A minibinder against an Acinetobacter SEL1-like repeat protein

The target is a SEL1-like repeat protein from an unclassified Acinetobacter, possibly one domain of it.

Target sequence: MNKKTILALCLSAVFLMACSSKEQREFKSALKIAQSGDATAQMKVGDLYLSGTGTEQNIEQSVHWYKAAADQGTTVAFAWLMTQAYQGNSHADQVIRKMQQDGNIFLAHWVLDLAKKNS

Starting binder sequence: SITLEEMEETHQKFIDAEAELRELAEKGMKSKELEEAIRKAKELVERLGPIIKDIREKREEERRTGRPQ

This is the structural model for those sequences.
């Protein structure tokens, strides 16, 4: 293997490491915002865990962050969980089945908040 | 995995919940929280409806052709 081929392989490796580092910084930034309670950032972090972008792929963490957004009343996140559960995501299935066992905990949360305000 | 029937049951529960929340508003309960709850119930009905329709169509096509989607 000649020097030009070795150099090209090294430059490609450096470029790939730089792209990975950029994705890791973007993941860490989104994670900080998600940890502060921002539902949009929580769904973003869920997407990044699902795809393995900027972090190692982790389906359980993806569902965890989508559930956090859904628990805040984010309807897109709830619909996402339902779709994932239908498509065979076992972590999303567990979340949805628990909500069904608890008698639609998502909606009960709104009614309880409403009753508290009117008491 | 969640079944189509279970998704349909959940969809119906949100339809019923929207109707109950709107009854409270018609009976004189007025708050930002009630209005928001009505809006969210409606959004869930609107998001789940097309998803369920698409799944039903794919399962009917699968039944006729024997091909999974």

All structures and binding effects described here come from computation, and none has been measured.

The binder mutation A17→E is predicted to impair binding severely. A17, in the first helix, has no steady contact with the target, and with glutamate there the complex cannot be modelled reliably. The nearby target surface includes L107, A108 and L112, so the likely cost is a charge drawn out of water against nonpolar groups. The starting design remains the parent sequence.

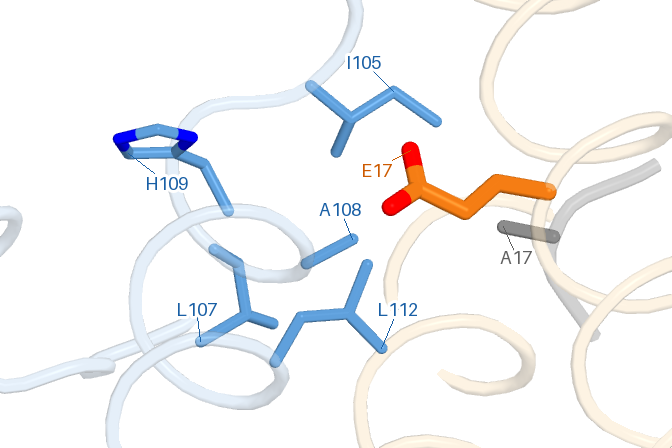
A17→E near target L107, A108, H109 and L112, with the old side chain gray, the new one orange and target residues blue. Here and below, any dashes link polar atoms that lie close in one sampled model; some don't hold up in repeat predictions, and the text doesn't count them.

A17→I is computed to be about neutral. Unlike alanine, isoleucine reaches target A108 and V111, and binder L21 now rests against V111 too. The site appears to tolerate a hydrocarbon better than a charge, but the added contacts bring no clear gain, and A17 stays.

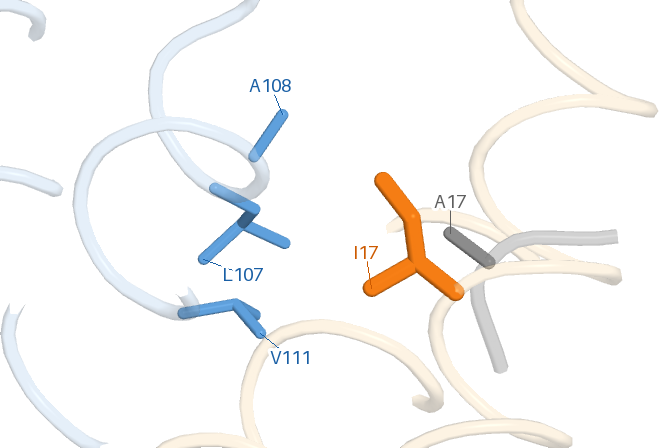
A17→I beside target L107, A108 and V111.

The double mutant A41→L/I55→M, in the second helix, is predicted to impair binding. In the parent sequence A41 makes no lasting target contact, while I55 lies against target Y86. The mutant has no dependable bound model. Crowding by leucine or a looser fit of flexible methionine could be responsible, but the two cannot be separated, and neither is kept.

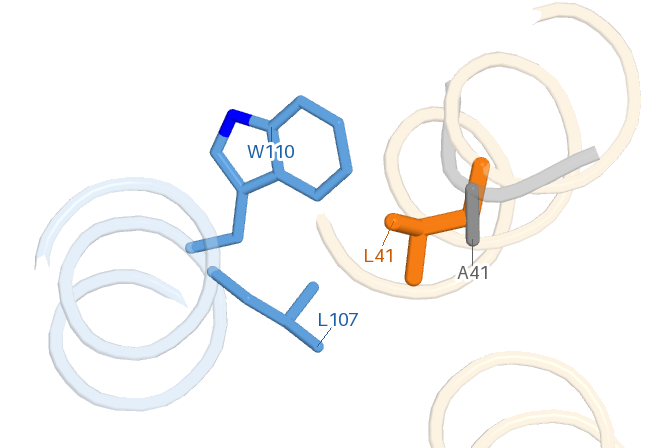
A41→L near target L107 and W110, with the mutant laid onto the earlier design's pose.

L21→V is computed to be unfavorable. L21, in the first helix, only grazes target V111, yet the valine mutant finds no well-defined position on the target. So light a contact hardly explains the result. Valine is shorter and less suited to a helix, and either property may matter. Leucine is retained.

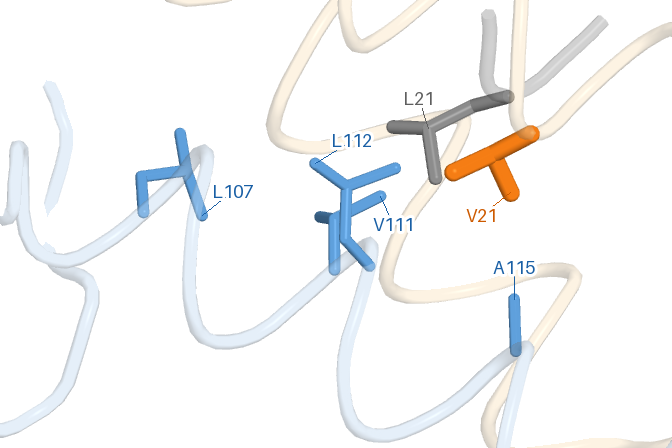
L21→V with target L107, V111, L112 and A115.

A37→D/L48→Q is predicted to impair binding greatly. A37 has no regular partner on the target, whereas L48 sits against target A79 and M82. Both mutations put polar groups on the second helix, and the bound arrangement becomes uncertain. Glutamine would offer hydrogen bonds to side chains that favor hydrocarbon, although the aspartate could be just as costly. Both are discarded.

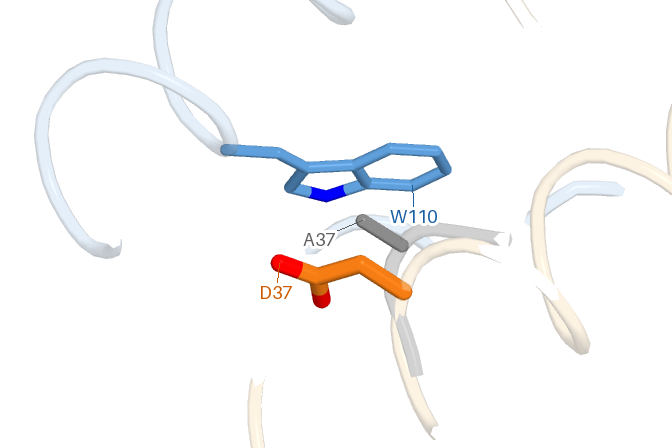
A37→D near target W110, with the mutant superimposed on the earlier design's pose.

K40→E is predicted to improve binding. The lysine, in the second helix, lies along target G73 and T75 and hydrogen-bonds to the G73 backbone. Glutamate takes different partners, packing against target F106 and L107 and hydrogen-bonding to the backbone of L107 and A108. These residues lie at the start of a target helix, where exposed backbone NH groups suit a carboxylate, so the gain plausibly comes from helix capping. Binder L21 and A37 also gain contacts with target V111 and L107, respectively. This mutant becomes the parent sequence.

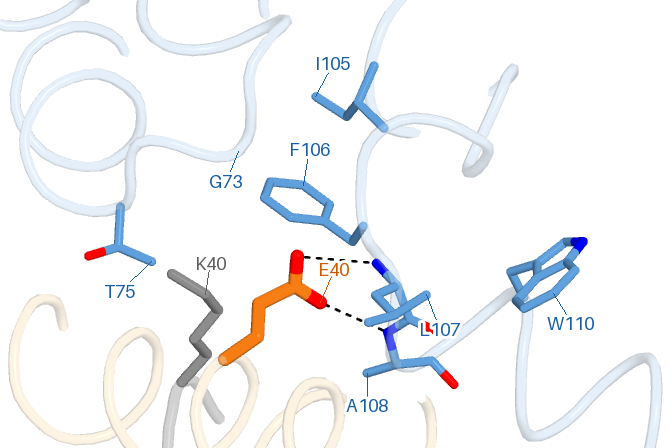
K40→E among target G73, T75, F106, L107 and A108.

L44→D is computed to be strongly unfavorable. One helical turn from E40, leucine nestles against target T75, F78 and F106, and its replacement leaves no credible model of the complex. Aspartate probably both removes nonpolar packing and buries a charge beside two aromatic rings. L44 stays.

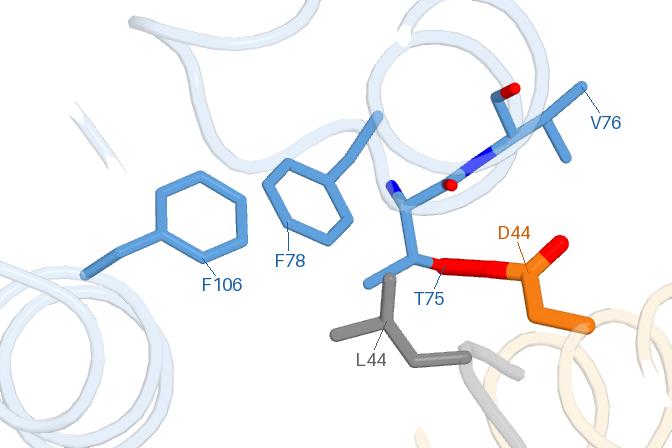
L44→D facing target T75, V76, F78 and F106.

S1→N is predicted to leave binding essentially unchanged. At the binder's N terminus, both residues hydrogen-bond through their backbone to target R97, an interaction that asks little of the side chain. Serine is kept.

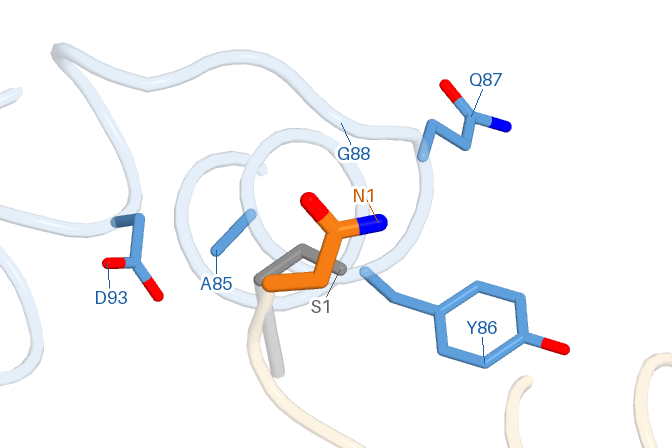
S1→N near target A85, Y86, G88 and D93.

L21→V, now made in the parent sequence carrying E40, is computed to be highly unfavorable. Here leucine contacts target A108, V111 and L112, and valine again yields no trustworthy complex. The penalty is larger than before, consistent with a shorter side chain having more packing to lose in this background. Leucine remains.

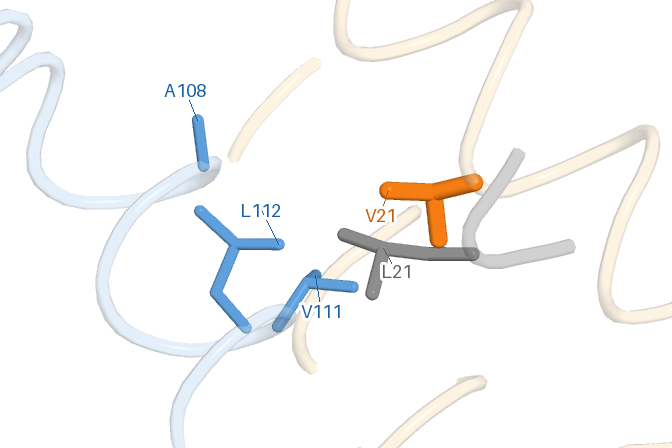
L21→V opposite target A108, V111 and L112.

F14→D/I51→W is predicted to impair binding sharply. F14, in the first helix, meets target F78, F106 and H109, while I51, in the second, just brushes target A79 and T83. The mutant cannot be placed with confidence. Exchanging a ring for a charge in an aromatic cluster is a plausible cause, but the bulk of tryptophan may contribute. Neither mutation is adopted.

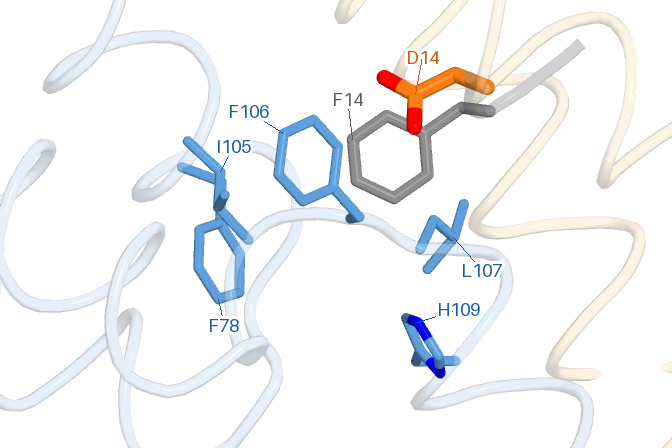
F14→D with target F78, F106 and H109.

I2→V/F14→L is computed to be very unfavorable. Valine keeps the packing of I2 against target A85 and I96 and its backbone hydrogen bond to target D93, but loses the bond between its backbone and that of A85. Leucine still reaches target F106 and H109, but not F78. Elsewhere, binder L24 parts from target A115 and binder L48 from target M82. Two conservative reductions in size thus seem to loosen a broad area, with the share of each unknown. The parent sequence is unchanged.

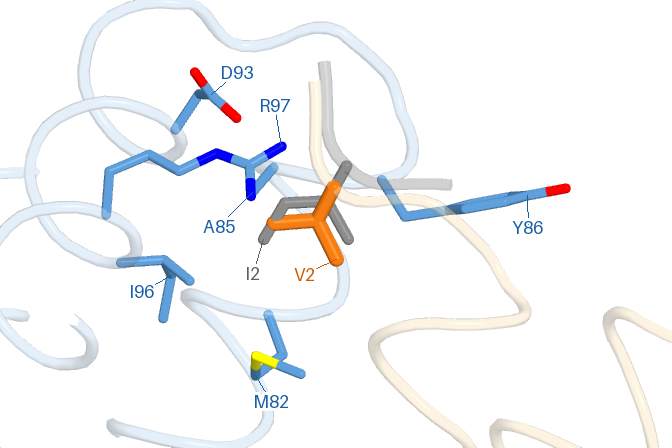
I2→V beside target A85, D93, I96 and R97.

K13→Y/L48→F is predicted to improve binding. K13, in the first helix, has no stable target contact, whereas tyrosine hydrogen-bonds to target H109. F48 preserves the contacts of leucine with target A79 and M82 and adds F78, and binder R47 gains packing against A79. A new polar link and a better-filled nonpolar patch could each help, and neither is tested alone. Both mutations enter the parent sequence.

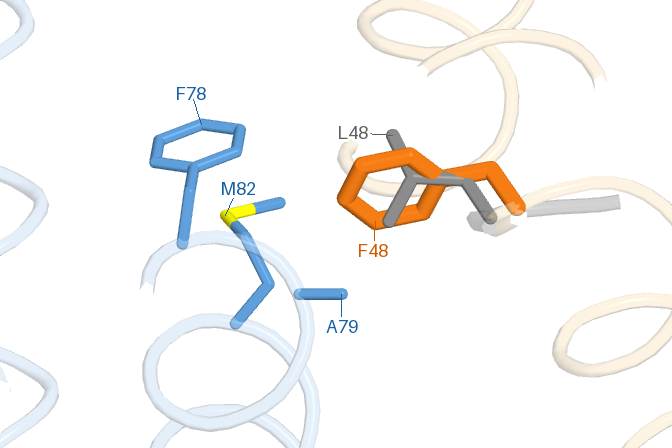
L48→F against target F78, A79 and M82.

L21→Y is predicted to impair binding markedly. Where leucine fits against target A108, V111 and L112, tyrosine only skims L112. Binder L24 and A37 lose their contacts with target A115 and L107, and binder E40, though it gains contact with target T75, loses its hydrogen bond to the L107 backbone. The ring may be wedging this end of the interface apart. Together with the valine mutants, this suggests a site matched to the size and shape of leucine, which is retained.

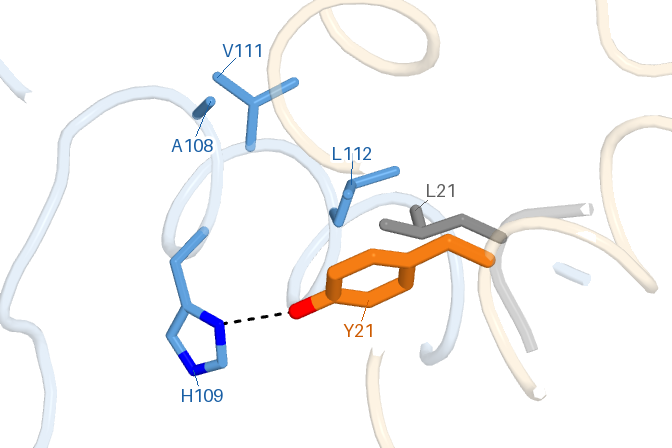
L21→Y with target A108, H109, V111 and L112.

S1→G is computed to have little effect. The backbone hydrogen bond to target R97 survives without a side chain, as it did with asparagine. Binder I2 picks up a contact with target M82, to no evident advantage, and S1 stays.

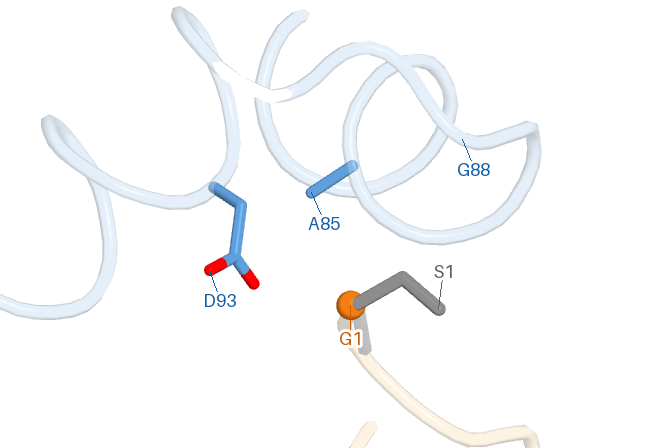
S1→G near target A85, G88 and D93.

E40→S is computed to be unfavorable. Serine makes only faint contact with target T75, giving up the packing against F106 and L107 and both hydrogen bonds to the target backbone. Binder L21 loses target A108 and binder A37 loses target L107, although binder F14 regains target F78. Serine is presumably too short to cap the helix, and lysine has length but the opposite charge. Glutamate is kept.

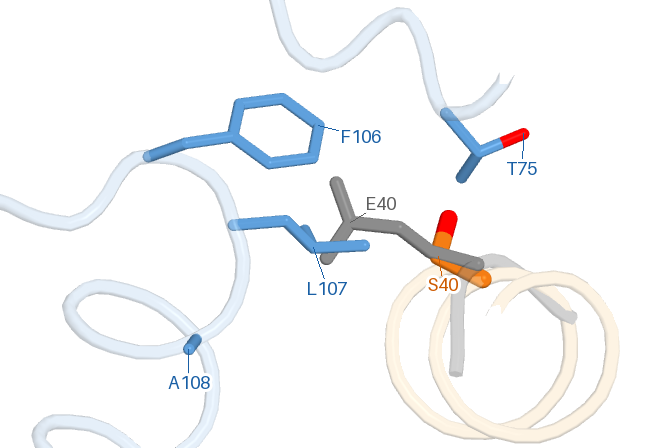
E40→S with target T75, F106, L107 and A108.

S1→I/M7→K is predicted to impair binding heavily. In the parent sequence, the S1 backbone bonds to target R97, and M7, in the first helix, lies against target M82 and Y86. No convincing bound structure emerges for the mutant. The earlier tolerance at position 1 casts suspicion on a lysine charge in the nonpolar site of M7, but isoleucine is not tested alone. Both mutations are dropped.

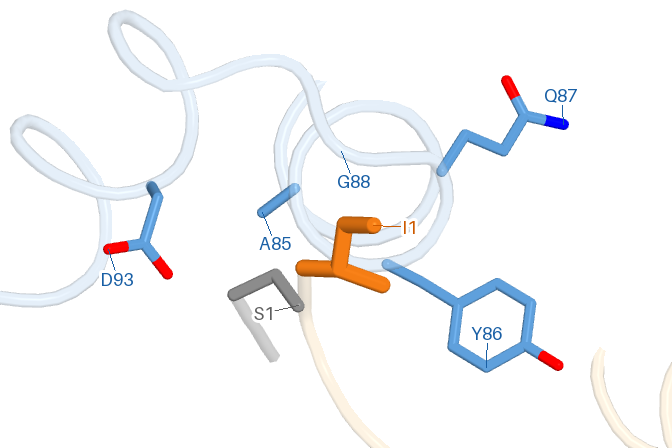
S1→I near target A85, Y86, G88 and D93, with the mutant laid over the earlier design's pose.

E6→Q is predicted to impair binding. E6, early in the first helix, forms a salt bridge with target R97, whereas glutamine merely grazes target M82. Binder I2 also loses its backbone hydrogen bond with target A85. Since the two side chains are similar in size, the charge is probably what steadies this end of the binder. E6 remains.

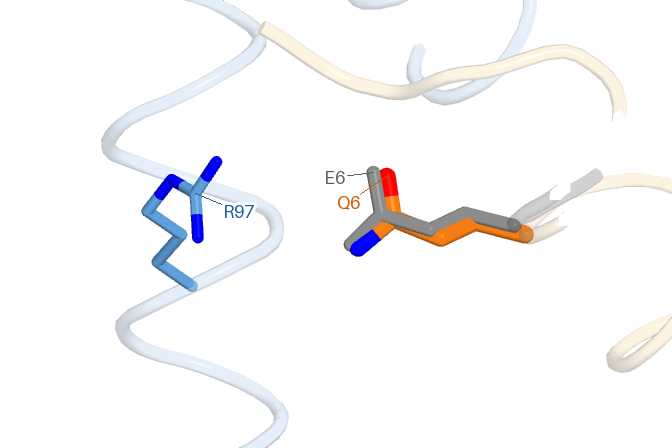
E6→Q and target R97.

R47→L is computed to be favorable. The arginine, in the second helix, packs against target T75, V76 and A79 and hydrogen-bonds to T75. Leucine gives up the hydrogen bond but keeps all three packing partners, and a distant salt bridge appears between binder E20 and target K116. Leucine likely covers this largely nonpolar patch without the cost of partly burying a charge. The mutation is carried forward.

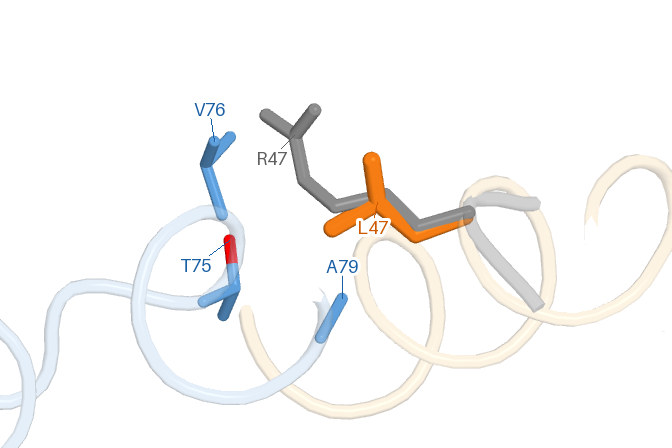
R47→L against target T75, V76 and A79.

The best design combines K13→Y/K40→E/R47→L/L48→F. It is predicted to bind far better than the starting design, and its interface is modelled with confidence.

Final binder sequence: SITLEEMEETHQYFIDAEAELRELAEKGMKSKELEEAIREAKELVELFGPIIKDIREKREEERRTGRPQ

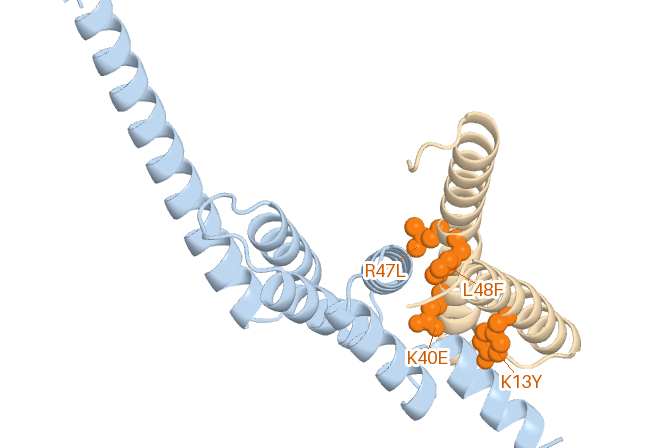
The final complex, with the target pale blue, the binder pale orange and side chains that differ from the start as orange spheres.

The predictions favor a nonpolar core on the binder: L44, L47 and F48 over target T75, V76, F78, A79, M82 and F106, F14 against target F106, and L21 fitted to target A108, V111 and L112. Binder I2 against target A85 and I96, and M7 and I55 against target Y86, extend this surface, though they are changed only in double mutants. Polar groups are favored where they have a specific partner: binder E40 at the backbone of target L107 and A108, binder E6 at target R97, and possibly binder Y13 at target H109. Binder position 1 accepts serine, asparagine or glycine. The predictions argue against acidic residues at binder positions 17 and 44, valine or tyrosine at 21, a short side chain at 40, and loss of the negative charge at 6.